Designing a nanobody against Halobacteriales thioredoxin

The target was thioredoxin from Halobacteriales: MTVPELEELVEAEPAVLAEFYSRSCPACDAQEPILGGVAREYEGVVAMVDPGEDFSALSEYGIRSTPSFVRFEEGEPAGTLADGVVGADRLLEFARTGAN

The starting nanobody, numbered sequentially along its chain: EVQLVESGGGLVQAGGSLRLSCAASGFTFRIDETTWYRQAPGKEREWVAAIDSYGNTDYADSVKGRFTISRDNSKNTVYLQMNSLKPEDTAVYYCNVMWYDRGLSLNFYWGQGTQVTVSS

Backbone model:
Amino acid sequence: MTVPELEELVEAEPAVLAEFYSRSCPACDAQEPILGGVAREYEGVVAMVDPGEDFSALSEYGIRSTPSFVRFEEGEPAGTLADGVVGADRLLEFARTGAN
Amino acid sequence: EVQLVESGGGLVQAGGSLRLSCAASGFTFRIDETTWYRQAPGKEREWVAAIDSYGNTDYADSVKGRFTISRDNSKNTVYLQMNSLKPEDTAVYYCNVMWYDRGLSLNFYWGQGTQVTVSS
């Protein structure tokens, strides 16, 4: 989805885990099946966001690499996680609690 | 500390030329690609030109034949030579550097921008 679509989603849903990804990003490719597993288990909504060429949105959320994750709570950003390919257990804990 | 500083902007008459510089310092990783973007007031940021670590270049159709991107590895600096400038080239010009880390994550860093104003 796009950044404007994410902004609409976070206003509509109480809890969102957003992945910011890039094309031509091997770590993002490796992350995708793991994120699919998290999406099936996580209580909130999981979104895959391609910021495209809108890097000011990445700056707004403090994102300097992909893949990166932002946790949203009640429409507000509530934490960021970026550490290459993130395993399912760690990502799920981050989505639920903000724990890094 | 990582820094990326654009310079060389200014006011120029239509048909004129400017050379922008994007000087990188404090990077401990090899930069894989440097890209120029521009953003005019009220418009979305537009991709302009790119150069990779092998010297391959690519250009937006709107600037092909007028702009040339180049790199001086000894100065860790990328240049954008802008010839035959038009009023529609007026924008803030940003450089972006990109590199892959050992985990194959894509990393990037933006400069602060330099203003280019082309008068008719």

All structures and binding effects described here were computed, and none was measured.

The first variant changed serine 105 to alanine in the binder's CDR3 and was predicted to bind about as well as the starting design. Either side chain only grazed the target's Ala27, Thr66, Pro67 and Gly84, so the hydroxyl probably contributed little. The binder's Phe108 lost contact with the target's Phe55, at no evident cost. Serine stayed.

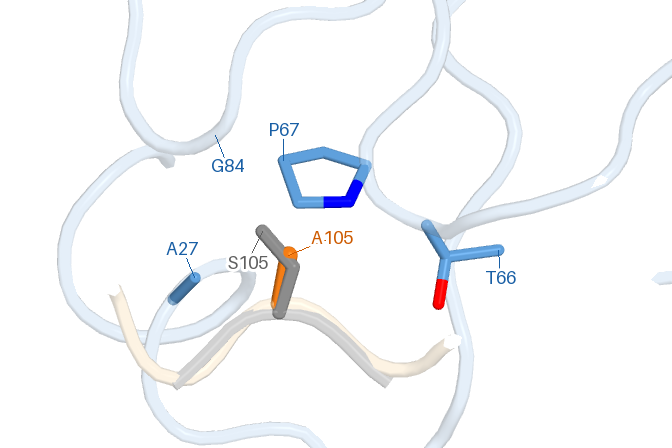
Serine 105 to alanine near the target's Ala27, Thr66, Pro67 and Gly84, with the old side chain gray, the new one orange and the target blue. The close-ups each come from a single predicted structure, whose polar contacts are dashed; a bond that most other predictions lack is treated as absent in the text.

With methionine 98 to glutamine and leucine 104 to glycine, both in CDR3, the modelled binding was stronger than at the start. Gln98 lay against the target's Phe55, whereas methionine had found no steady partner. Gly104 gave up leucine's contact with the target's Pro26 but kept the backbone hydrogen bond to Ala27, which needs no side chain. The binder's Tyr37 and Trp110 also reached the target's Asp54, while Phe108 left Ile63. Neither mutation could be credited alone, and both went into the running best.

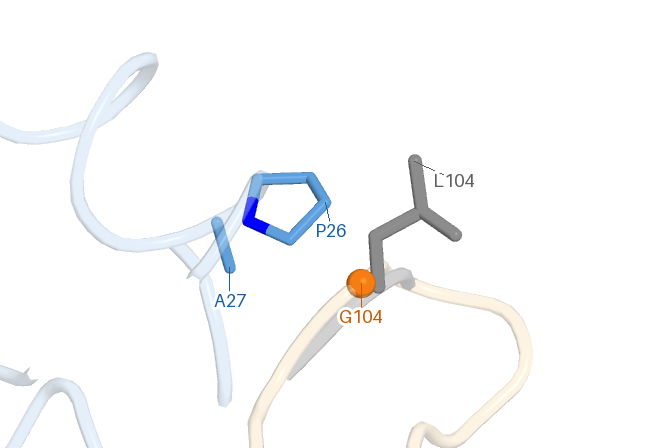
Leucine 104 to glycine beside the target's Pro26 and Ala27.

After glutamate 33 to arginine in CDR1, predicted affinity was essentially unchanged. Neither residue held a steady contact, which may be why reversing the charge mattered so little. Elsewhere, the binder's Phe108 picked up the target's Thr66 and the Asp54 contacts disappeared. The mutation was set aside.

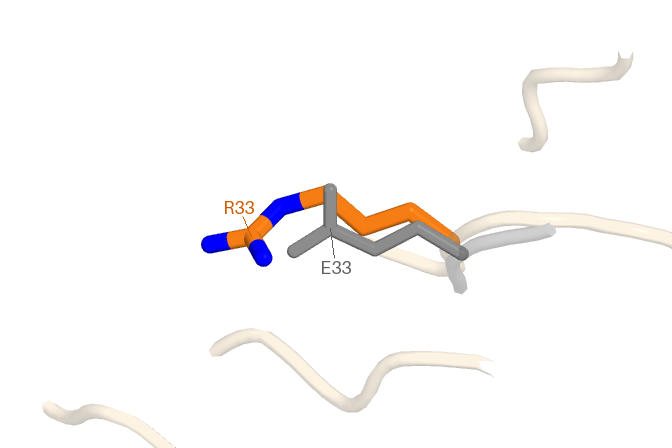
Glutamate 33 to arginine, with no target residue near enough to draw.

Combining tyrosine 100 to glutamine with phenylalanine 108 to tyrosine, both in CDR3, was expected to make binding much weaker. Gln100 still touched the target's Pro26 but lost the packing and hydrogen bond that tyrosine had made with Ser24. Tyr108 kept phenylalanine's contacts. That pointed toward the missing ring at 100, although burying a new hydroxyl at 108 could also have been costly.

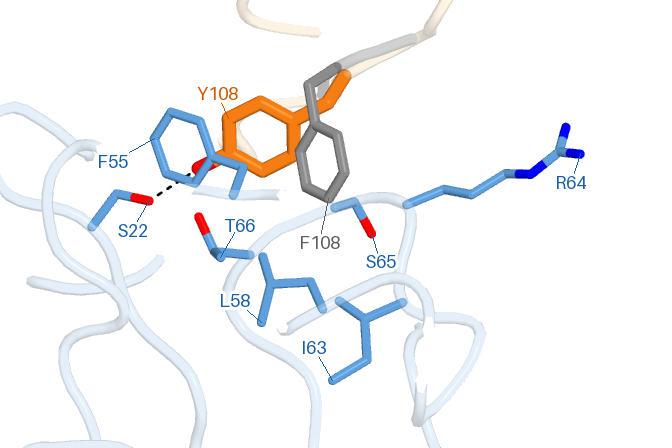
Phenylalanine 108 to tyrosine among the target's Phe55, Leu58, Ile63, Arg64 and Ser65.

A variant carrying glutamine 98 to methionine, glycine 103 to serine and serine 105 to alanine came out behind the running best in the prediction. Met98 touched the target's Phe55 as glutamine had, Ser103 brushed Gly84 and Val85 as well as Ala27, and Ala105 remained peripheral. These contacts did not explain the decline. Since Ala105 had been neutral earlier, suspicion fell more on the other two mutations.

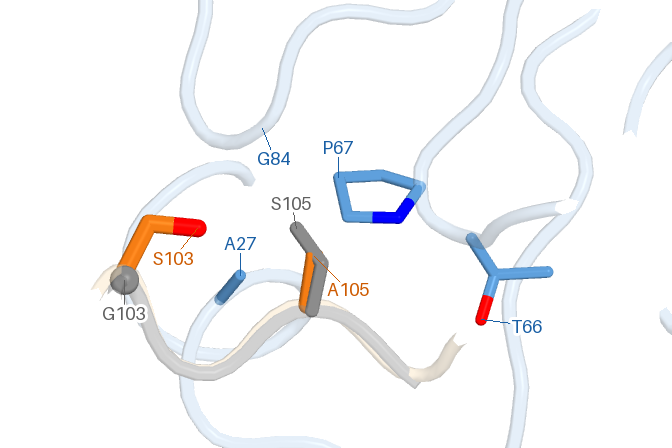
Serine 105 to alanine and glycine 103 to serine near the target's Ala27, Thr66, Pro67 and Gly84.

Glutamate 33 to arginine returned alongside two CDR3 mutations, asparagine 96 to leucine and arginine 102 to aspartate, and computed binding increased. Leu96 packed against the target's Phe55, which asparagine had not done, while positions 33 and 102 remained without steady partners. In the binder's framework, Trp47 reached the target's Glu53 and Trp110 moved from Asp54 to Phe55, while Tyr37 left Asp54. The binder's Tyr109 also left the target's Arg64. Hydrophobic cover for Phe55 was a plausible source of the gain, though Leu96 was never tried alone. All three mutations were carried forward.

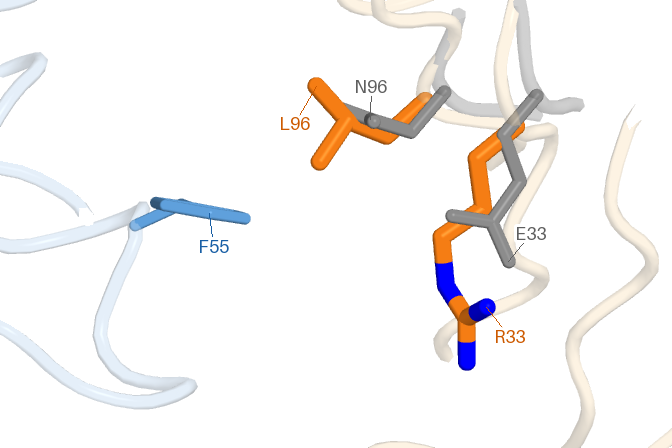
Asparagine 96 to leucine and glutamate 33 to arginine, shown with the target's Phe55.

Changing glycine 104 to proline, asparagine 107 to aspartate and tyrosine 109 to phenylalanine in CDR3 made the predicted binding far worse. The complex could not be modelled reliably, so there were no new contacts to read. Previously, Gly104 had hydrogen-bonded to the target's Ala27, Asn107 had skimmed Arg64 and Ser65, and Tyr109 had lacked a steady partner. Proline restricts the backbone and has no amide hydrogen to donate, making it a reasonable suspect.

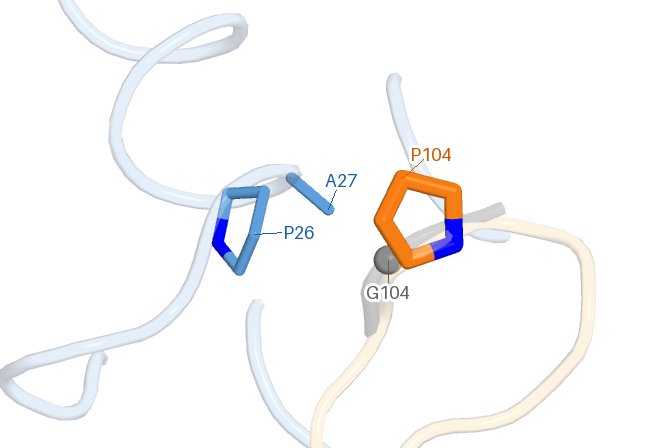
Glycine 104 to proline beside the target's Pro26 and Ala27.

With leucine 96 to threonine, tyrosine 100 to asparagine and phenylalanine 108 to tyrosine, modelled binding was weaker than in the running best. Thr96 still met the target's Phe55, and Asn100 kept the hydrogen bond to Ser24 but no longer packed there or on Pro26. Tyr108 gained a hydrogen bond to the target's Ser22 while losing Ile63 and Ser65. Even with new contacts elsewhere, including a salt bridge from the binder's Arg33 to the target's Glu53, polar interactions seemed a poor exchange for packing.

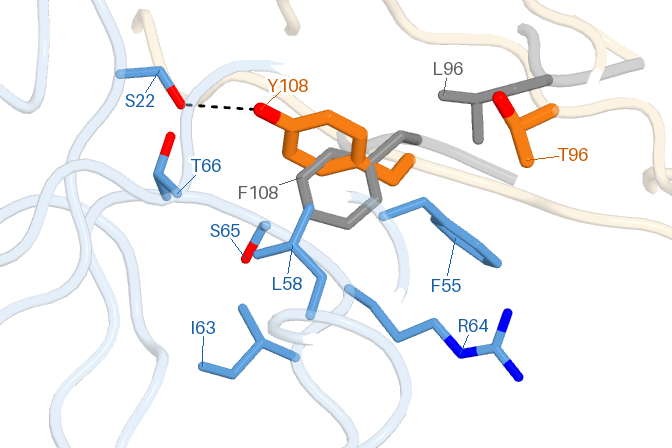
Phenylalanine 108 to tyrosine and leucine 96 to threonine, with the target's Ser22, Phe55, Leu58 and Ile63 to Thr66.

Predicted affinity after tyrosine 100 to proline and phenylalanine 108 to leucine was reduced. Pro100 had no steady hold on the target. Leu108 kept the backbone hydrogen bond to the target's Arg64 and touched Phe55, but lost Leu58, Ile63 and Ser65. Hydrophobic character alone was apparently not enough to replace both rings.

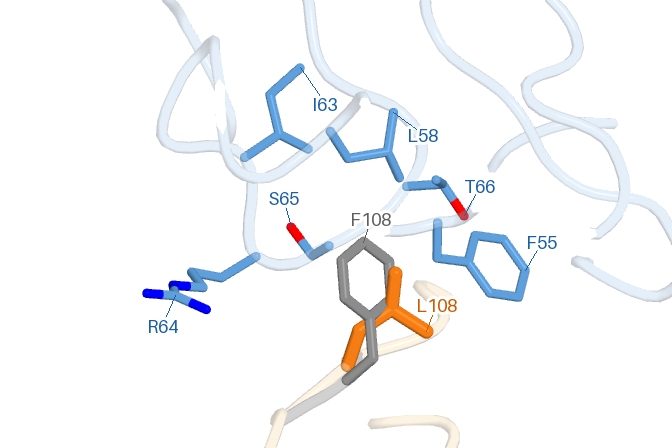
Phenylalanine 108 to leucine among the target's Phe55, Leu58 and Ile63 to Thr66.

Introducing tyrosine 100 to arginine and phenylalanine 108 to serine was expected to weaken binding greatly. No trustworthy binding arrangement emerged. The likely reason was that polar side chains had replaced both the ring against the target's Pro26 and the ring against Leu58 and Ile63.

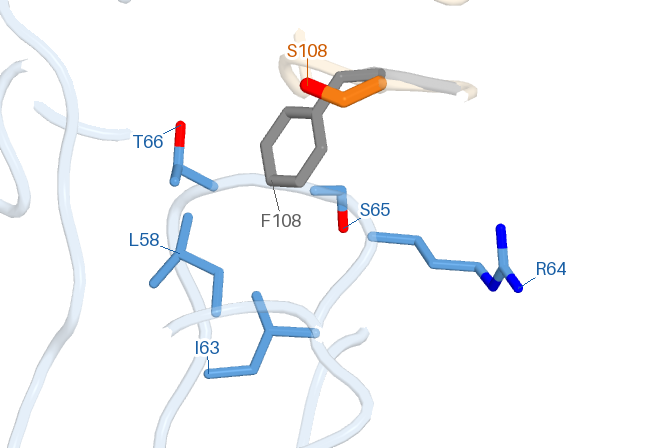
Phenylalanine 108 to serine, overlaid on the earlier design's pose, with the target's Leu58 and Ile63 to Thr66.

Glycine 104 to glutamine with serine 105 to phenylalanine fell behind the running best in the calculation. Phe105 packed against the target's Ala27, Pro67 and Gly84, which serine had only grazed, and the binder's Arg33, Tyr37 and Gln98 gained contacts at the target's Glu53 and Phe55. However, Gln104 rested on Pro26 without the backbone hydrogen bond to Ala27. The added bulk may have pulled the loop out of register.

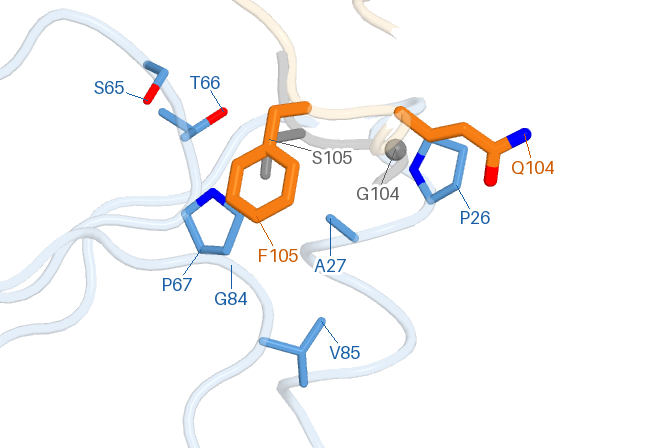
Serine 105 to phenylalanine and glycine 104 to glutamine near the target's Pro26, Ala27, Pro67 and Gly84.

The next variant combined glycine 104 to serine, leucine 106 to tyrosine and phenylalanine 108 to leucine in CDR3, and its computed binding dropped sharply. All kept their backbone hydrogen bonds to the target, and Ser104 added contact with Pro26. Tyr106 gained no packing for its size, while Leu108 touched Phe55 but lost Ile63 and Ser65. The binder's Trp47 also left the target's Glu53, though Gln98 regained Phe55. Intact backbone bonds seemingly could not rescue a poorer side-chain fit.

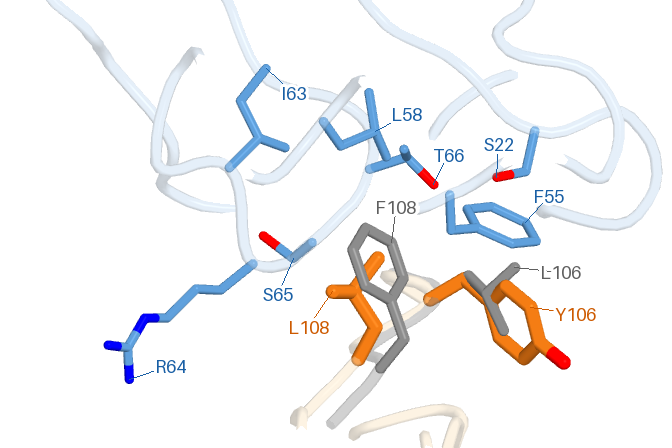
Phenylalanine 108 to leucine and leucine 106 to tyrosine, with the target's Ser22, Phe55, Leu58 and Ile63 to Thr66.

Asparagine 56 to serine, in CDR2, left the binder predicted to bind much as before. Neither side chain engaged the target steadily, so there was presumably little to gain or lose. Asparagine was kept.

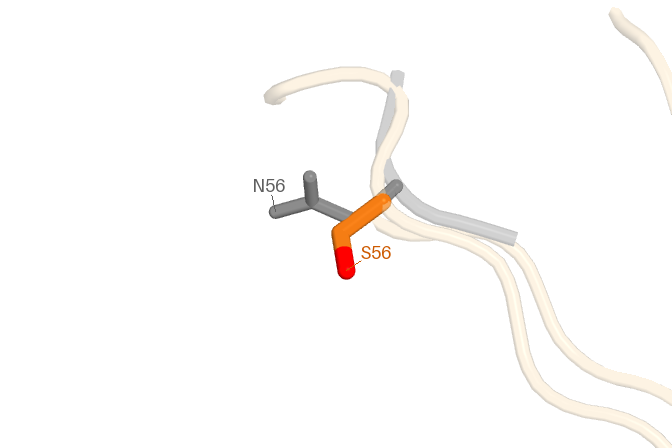
Asparagine 56 to serine, with no target residue within drawing distance.

With tyrosine 100 to phenylalanine, modelled binding was stronger than in the running best. Removing the hydroxyl cost the hydrogen bond to the target's Ser24, and the ring now lay against Cys25 and Pro26 instead of Ser24 and Pro26. The binder's Arg33 formed a salt bridge with the target's Glu53, Tyr37 hydrogen-bonded to the same residue, and Gln98 returned to Phe55. This mutation came alone, so the gain was its own, and it suggested that the ring mattered more than the hydrogen bond. It became the running best.

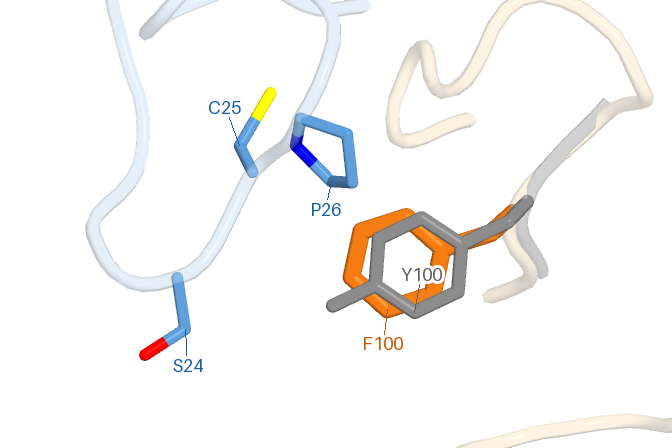
Tyrosine 100 to phenylalanine beside the target's Ser24, Cys25 and Pro26.

After leucine 96 to phenylalanine, glycine 104 to lysine and leucine 106 to isoleucine, predicted affinity was greatly reduced. Locally little looked amiss: Phe96 stayed on the target's Phe55, Lys104 added Pro26, Ile106 added Cys25, and the backbone hydrogen bonds held. But the binder's Arg33 and Tyr37 lost their bonds to the target's Glu53, and Gln98 lost Phe55. Larger or differently branched side chains may have disturbed the seating of the whole interface.

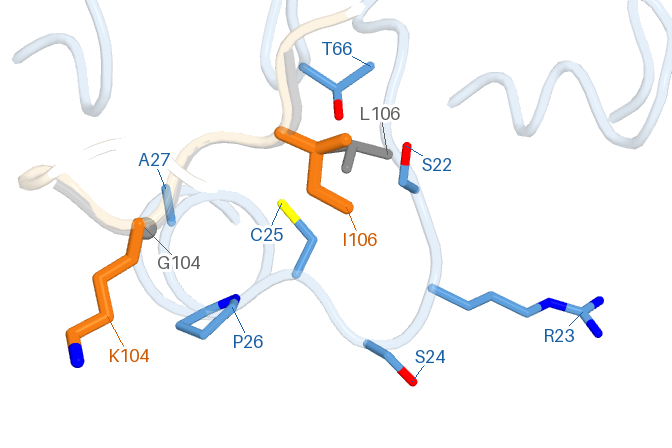
Leucine 106 to isoleucine and glycine 104 to lysine, with the target's Ser22 to Ala27 and Thr66.

Serine 105 to glycine, asparagine 107 to aspartate and phenylalanine 108 to leucine together were expected to make binding much weaker. Gly105 and Asp107 made only glancing contact, like their predecessors, while Leu108 lost the target's Leu58, Ile63 and Ser65. The binder shifted on the target, with Tyr37 losing its hydrogen bond to Glu53 and both Gln98 and Trp110 leaving Phe55. Loss of an aromatic anchor could account for this, though a more flexible loop or the new charge might have contributed.

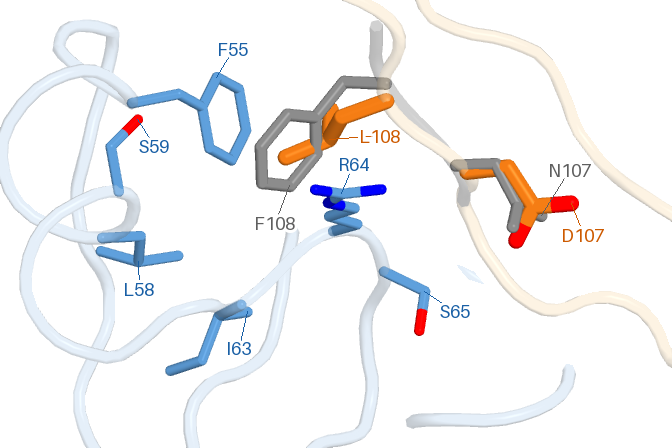
Phenylalanine 108 to leucine and asparagine 107 to aspartate near the target's Phe55, Leu58, Ser59 and Ile63 to Ser65.

The best design overall was the tyrosine 100 to phenylalanine variant, which also carried Arg33, Leu96, Gln98, Asp102 and Gly104. It was predicted to bind far better than the start, with a confidently modelled interface.

Its sequence was: EVQLVESGGGLVQAGGSLRLSCAASGFTFRIDRTTWYRQAPGKEREWVAAIDSYGNTDYADSVKGRFTISRDNSKNTVYLQMNSLKPEDTAVYYCLVQWFDDGGSLNFYWGQGTQVTVSS

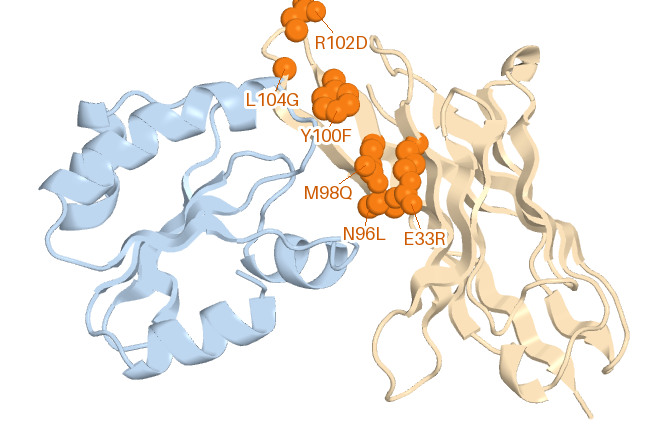
The final complex, with the target pale blue, the binder pale orange and side chains that differ from the start as orange spheres.

Against this target, the predictions favored a CDR3 with phenylalanine at 100, against the target's Cys25 and Pro26, and at 108, against Phe55, Leu58 and Ile63 to Ser65. Backbone hydrogen bonds ran from the binder's Gly104, Leu106 and Phe108 to the target's Ala27, Thr66 and Arg64, respectively. The binder's Leu96, Gln98 and Trp110 covered the target's Phe55, with Trp110 also hydrogen-bonding to Ser59. The target's Glu53 was met by a positive charge from the binder's Arg33, a hydrogen bond from Tyr37 and packing from Trp47, although Arg33 alone had brought no gain.

The predictions disfavored variants that removed the ring at binder position 100, replaced Phe108 or Leu106, or put a side chain back at 104. Those changes always came with others, so their individual costs remained uncertain. Small swaps at 56 and 105 made little difference, and extra contacts were no assurance of better predicted binding.